The binder covered a surface of the target made of strands, their adjoining loops and one face of a helix, with exposed hydrophobic side chains among polar and charged ones. The target was an AP2/ERF domain-containing protein from a marine sediment metagenome, possibly a single domain of it, and the binder was a three-helix miniprotein of 76 residues. All complexes described here were modelled, so every binding outcome is a prediction rather than a measurement.

Target sequence: MYPKWRKHTDRRLPYWRLKVGHFIAEVLDETSDGGKYSGCVYLSNNKIGFTVWHTQKAHRTARQAKVAAFLAIRQECQGVLTLTDHMDTRYY

Starting binder: DYDEFRKIMDKLLKLSEEKGLEKERRAVTAFVLKGFIAHDAIVKKFGLSEKEQDELWDIIYEGILKLLKIALKKMQ

A model of the two together, with the target as the first chain:
């Protein structure tokens, strides 16, 4: 099942949210403030959470910010997968 | 209280950006993620009570916090 971006308007500015396991990505629409689109990614559970990534340079479109946030999640997950690559030693 | 945890994680993120230590920061994130996953899995597998879930979380969190302090020291 593929996660989906869902739009929310329950804050002052519109934003989109994506949940992938324990990762939460958000993209904020700052255009009404004269800005662009920014993103961030949190890692969380029911007890704690923290930021693992945020936009360094705001994006022209929401889609660009969503892609950047999703790629940031993939980058975090790649580190975990890489840990097991060296342990697959079929000859040893 | 989780304020120390958040402060350390925020510092690690900033240090990784400043010093190009993203691999190190991602390794810390991977450890924390594995802690979250292990808690979820053990709770489900063994049908832990709410008290047992909290006790397990305290153990996992203590290990996470110790790792974070070591990582902060090494990355500064």

## Round 1: Y2F and R6F

Binder Y2, in the loop before helix 1, lay against target K47 and I48, while binder R6 only grazed target G49. With phenylalanine at both positions, the design ranked lower than the start. Both new rings met target I48, but position 2 lost target K47, and binder L13 lost target T51. The tyrosine hydroxyl may have suited the lysine's polar surroundings, though neither substitution was tested alone.

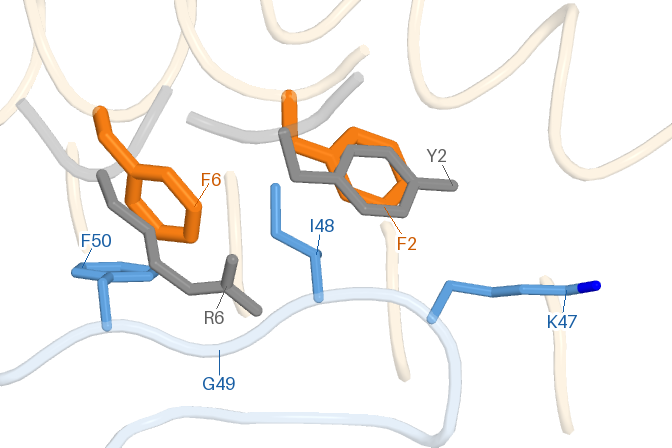
Y2F and R6F near target K47, I48, G49 and F50, with old side chains gray, new ones orange and target residues blue. Each close-up shows one of several predicted models, with close polar atoms joined by dashes; the text goes by what most predictions agree on, which may be fewer bonds.

## Round 2: K34W and F36T

On binder helix 2, K34 had no lasting contact, whereas F36 sat among target H22, L43, S44, N45 and I48. Predicted binding was far weaker than for the start. The variant could not be placed reliably on the target. A small threonine probably left the phenylalanine's pocket underfilled, although the tryptophan may also have contributed.

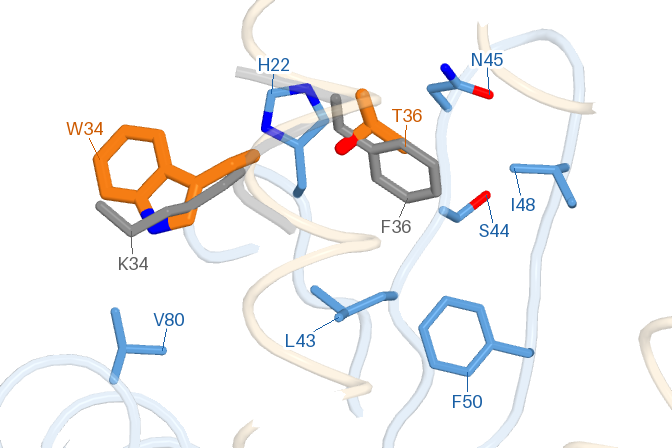
F36T and K34W with target H22, L43, S44, N45, I48, F50 and V80.

## Round 3: L33Y

Binder L33, on helix 2, touched target H22, F23 and L43. Tyrosine left predicted binding essentially unchanged, and the start remained the running best. The ring kept those neighbors and also reached target V80, suggesting that the site had room for an aromatic residue but gained little from extra bulk.

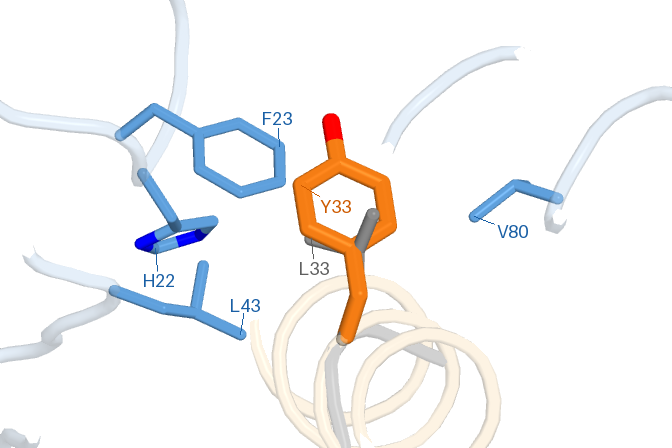
L33Y beside target H22, F23, L43 and V80.

## Round 4: R25N and F36W

Binder R25, on helix 2, formed a salt bridge with target E76, and binder F36 filled the pocket around target L43 and I48. This pair of substitutions ranked far lower than the start, and no dependable complex emerged. Asparagine lacks arginine's charge and reach, while tryptophan may have overfilled the pocket; either could explain the loss.

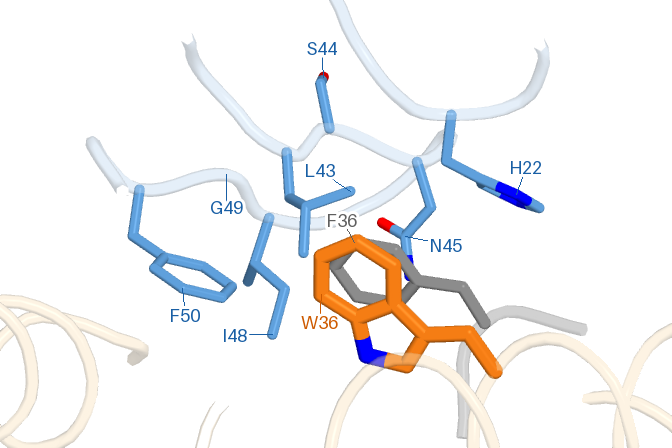
F36W among target H22, L43, S44, N45, I48, G49 and F50.

## Round 5: Y61W

On binder helix 3, Y61 rested against target I48. The tryptophan variant ranked about level with the start and was not kept. Its larger ring still touched only I48, so the two aromatics apparently did the same job.

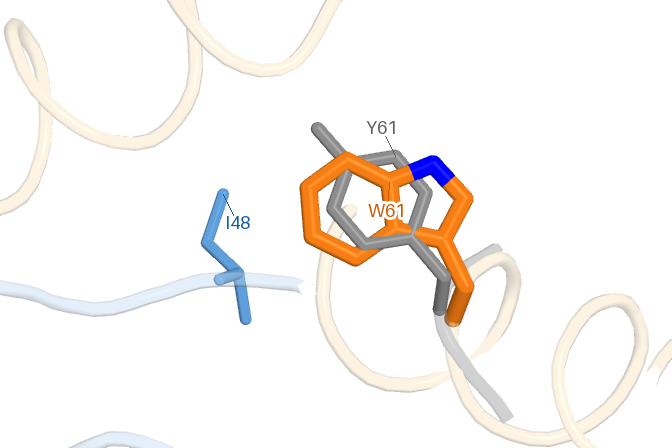
Y61W next to target I48.

## Round 6: M9L and D40S

Binder M9, on helix 1, contacted target F50, and binder D40, on helix 2, hydrogen-bonded to target H22. Together the substitutions were predicted to weaken binding relative to the start. The binder's placement became uncertain. Serine may have been too short to reach the histidine, or branched leucine may have fitted the phenylalanine less well.

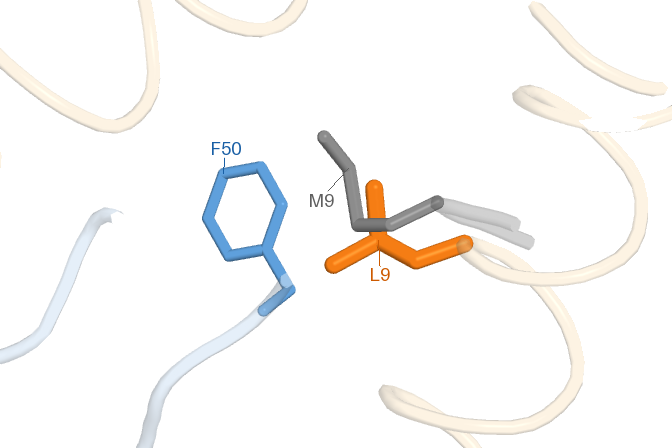
M9L beside target F50.

## Round 7: F36N

This substitution changed only binder F36, the ring lodged among target H22, L43, S44, N45 and I48. The variant was predicted to bind far worse than the start, and it yielded no trustworthy arrangement of the chains. Here the loss belonged to position 36 alone. A small polar amide presumably could not replace the phenyl ring's hydrophobic packing, which also made this position a likely contributor in rounds 2 and 4.

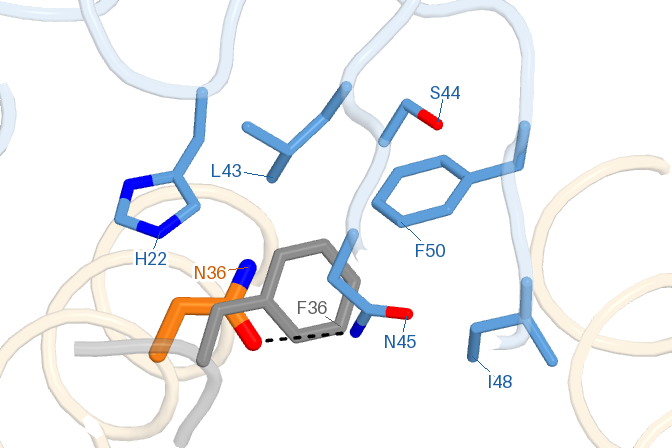
F36N with target H22, L43, S44, N45, I48 and F50.

## Round 8: L13Y and V32A

Binder L13, on helix 1, touched target T51 and V52, while binder V32, on helix 2, touched target L43 and F50. The design ranked lower than the start. Y13 met target V52, W53 and H54, hydrogen-bonding to the histidine's backbone and side chain, and binder R26 gained a salt bridge to target E76. However, position 13 lost target T51, A32 lost target L43, and binder E17 lost its bond to target H54. The new polar contacts perhaps failed to repay the lost packing.

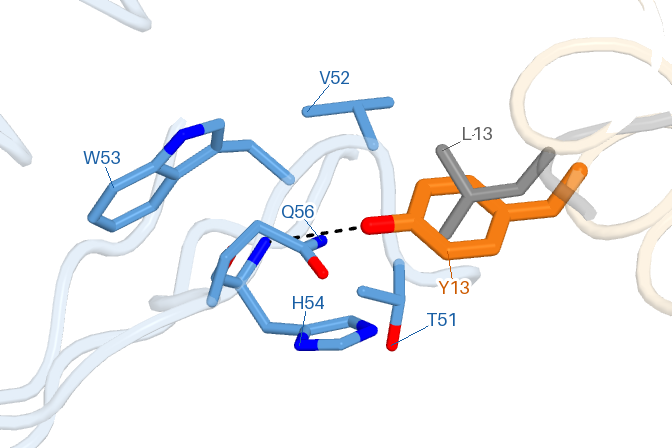
L13Y alongside target T51, V52, W53, H54 and Q56.

## Round 9: L33H

Histidine replaced binder L33, the neighbor of target H22, F23 and L43. The substitution was predicted to strengthen binding, and this design became the running best. H33 kept the same partners, while binder T29 gained contact with target F50 and binder V32 lost target L43. Since tyrosine had made no difference, a compact polar ring may have suited this site particularly well, but the contacts alone did not explain the gain.

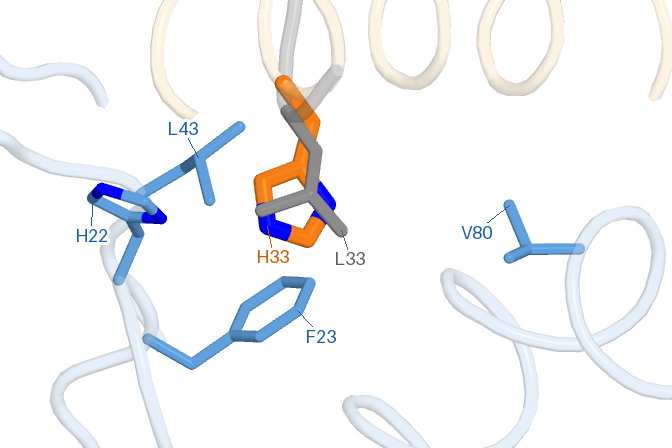
L33H beside target H22, F23, L43 and V80.

## Round 10: W57Y and Y61W

On binder helix 3, W57 covered target K47 and I48, and binder Y61 also met that isoleucine. Predicted binding was weaker than for the running best, which now carried H33. Y57 retained only target K47, while W61 stayed on target I48. Because Y61W alone had been neutral in the starting design, the smaller ring at position 57 was the likelier cause.

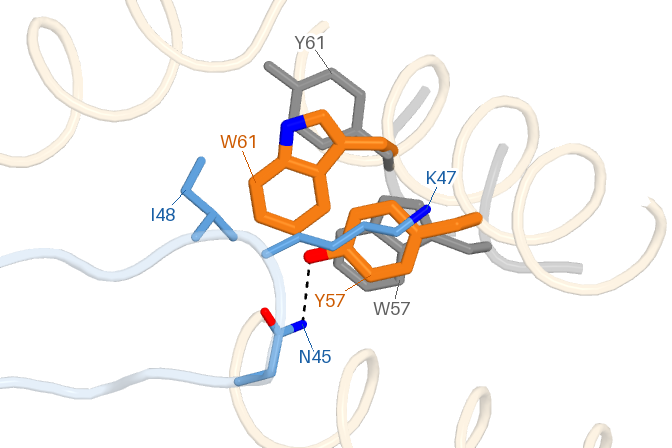
W57Y and Y61W near target N45, K47 and I48.

## Round 11: E17N and D54E

Binder E17, on helix 1, hydrogen-bonded to target Q56, and binder D54, on helix 3, formed a salt bridge with target K47. The variant ranked about the same as the running best and was set aside. N17 lost the hydrogen bond and merely brushed target H54, whereas E54 preserved the salt bridge. The bond to Q56 therefore seemed to contribute little.

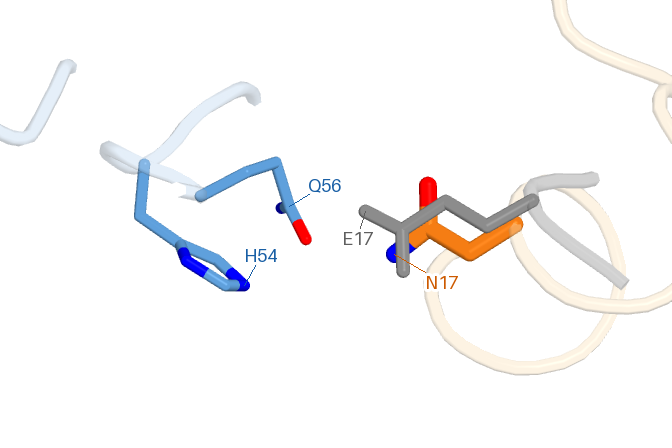
E17N near target H54 and Q56.

## Round 12: R25W and D40N

Binder R25 paired with the opposite charge of target E76, and binder D40 hydrogen-bonded to target H22. With both replaced, the design was predicted to bind worse than the running best. W25 lay against target V52 and bonded to its backbone, and binder T29 gained a hydrogen bond to target E76, but N40 held no lasting contact. The additions probably did not offset the loss of the two charged residues' interactions.

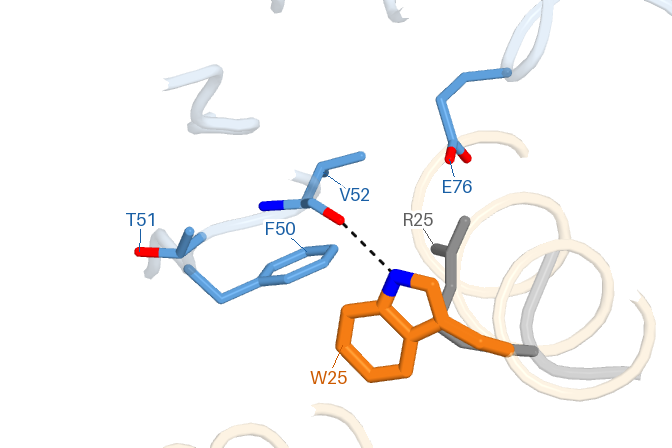
R25W with target F50, T51, V52 and E76.

## Round 13: R6Y and T29S

Binder R6, on helix 1, made only glancing contact with target G49, and binder T29, on helix 2, leaned on target F50. The design ranked higher, so both substitutions joined H33 in the running best. Y6 lay against target I48 and hydrogen-bonded to the G49 backbone, while S29 kept target F50 and bonded to target E76. Binder L13 lost target T51, and binder E17 lost its bond to target Q56. The new hydrogen bonds plausibly outweighed these losses, though neither substitution could be credited alone. Phenylalanine at position 6 had also reached I48 in round 1, but had no hydroxyl to offer.

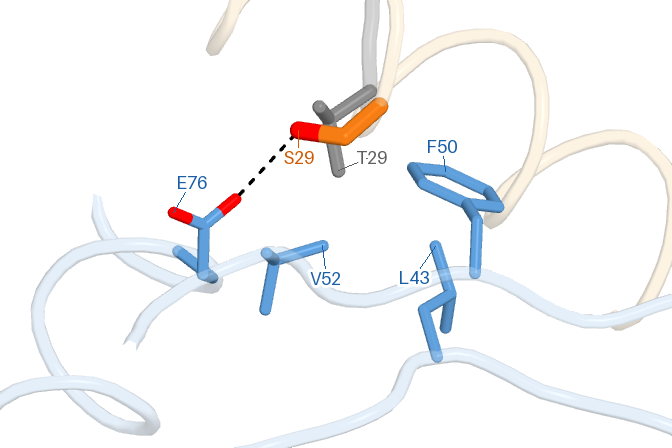
T29S among target L43, F50, V52 and E76.

## Round 14: R25F and I37L

Binder R25 now bonded to the backbone of target V52 as well as bridging to target E76; binder I37, on the same helix, scarcely reached target H22. The substitutions were predicted to weaken binding greatly against the running best, and the complex could not be modelled with confidence. R25F was the likelier cause, since a phenyl ring supplies neither charge nor a hydrogen-bond donor, but it was not isolated.

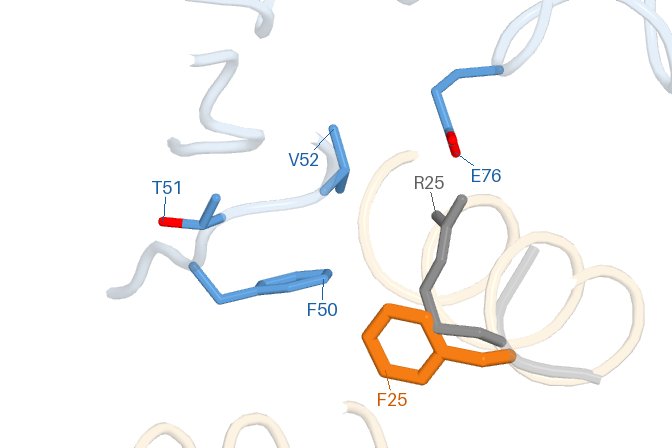
R25F, laid onto the earlier design's pose, with target F50, T51, V52 and E76.

## Round 15: M9W

Binder M9 lay against target F50. With tryptophan there, predicted binding hardly moved, and the running best stood. W9 kept F50 and bonded to the backbone of target T51, and binder F36 also reached F50. Meanwhile, binder R26 lost a salt bridge to target E76, and binder S29 and Y61 lost target F50 and I48, respectively. The gains and losses apparently cancelled.

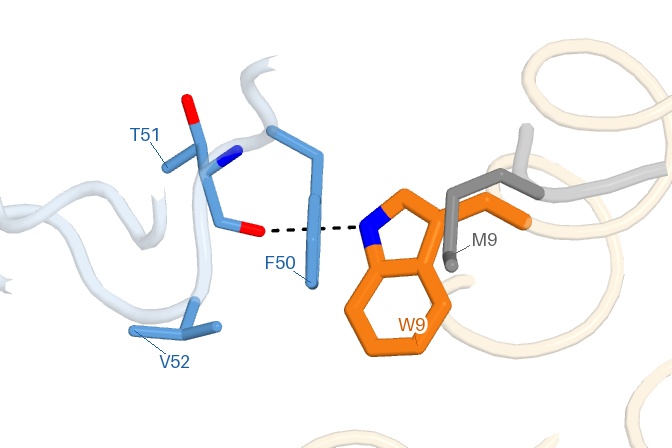
M9W beside target F50, T51 and V52.

## Round 16: K34L and A71V

Binder K34, on helix 2, just skimmed target V80, and binder A71, on helix 3, had no persistent target contact. Predicted binding was stronger, and both substitutions entered the running best. Neither new side chain touched the target steadily. Elsewhere, binder L13 regained target T51, binder V28 met target F50, and binder R26 traded its contacts with target Q75 for G79. Direct contacts did not explain the improvement; the more hydrophobic residues may have adjusted how the binder's helices sat together.

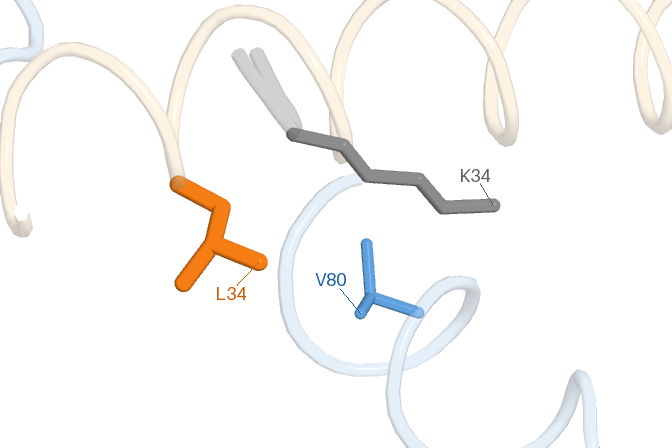
K34L near target V80.

## Round 17: A27S

Binder A27, on helix 2, lay at the limit of contact with target L83. The serine variant ranked about even with the running best and was not carried forward. S27 remained just as marginal, its hydroxyl apparently finding no useful partner.

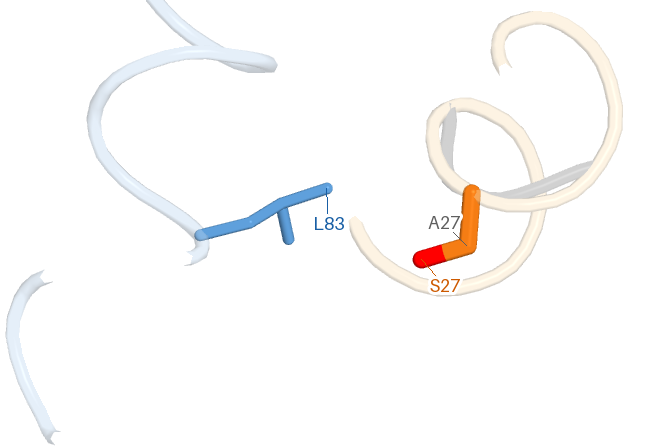
A27S near target L83.

## The overall best

The design from round 16, carrying R6Y, T29S, L33H, K34L and A71V, was the overall best. It ranked far higher than the start, and its interface was modelled with confidence.

Final binder: DYDEFYKIMDKLLKLSEEKGLEKERRAVSAFVHLGFIAHDAIVKKFGLSEKEQDELWDIIYEGILKLLKIVLKKMQ

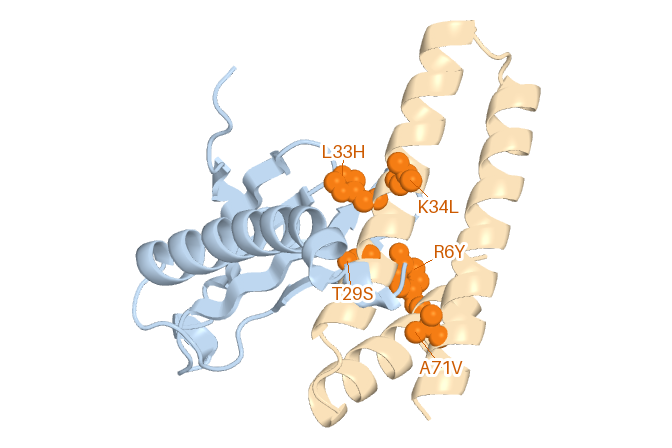
The whole final complex, with the target pale blue, the binder pale orange and side chains that differ from the start as orange spheres.

## What this target wants

The predictions favored hydrophobic cover over target I48 and F50. In the final binder, Y2, F5, F36, W57 and Y61 surrounded the isoleucine, while F5, M9, L13, V28, S29, V32 and L68 met the phenylalanine. The clearest preferences, both supported by single substitutions, were phenylalanine at binder position 36 and histidine at 33, next to target H22 and L43.

Around that core, the predictions favored specific polar partners: binder R25, R26 and S29 for target E76, binder D40 for target H22, and binder Y6 for the backbone of target G49. Hydrophobic residues at binder positions 34 and 71 were also favored, probably indirectly. These preferences rested on paired substitutions or modelled contacts, so their individual weights remained uncertain.

The predictions argued most strongly against replacing binder F36 or removing the positive charge at 25, since every variant doing either ranked lower. More tentatively, they disfavored neutralizing binder D40, shrinking W57 or V32, and removing the hydroxyl of Y2. Larger rings at binder positions 9, 33 and 61 were tolerated, but added bulk alone did not strengthen predicted binding.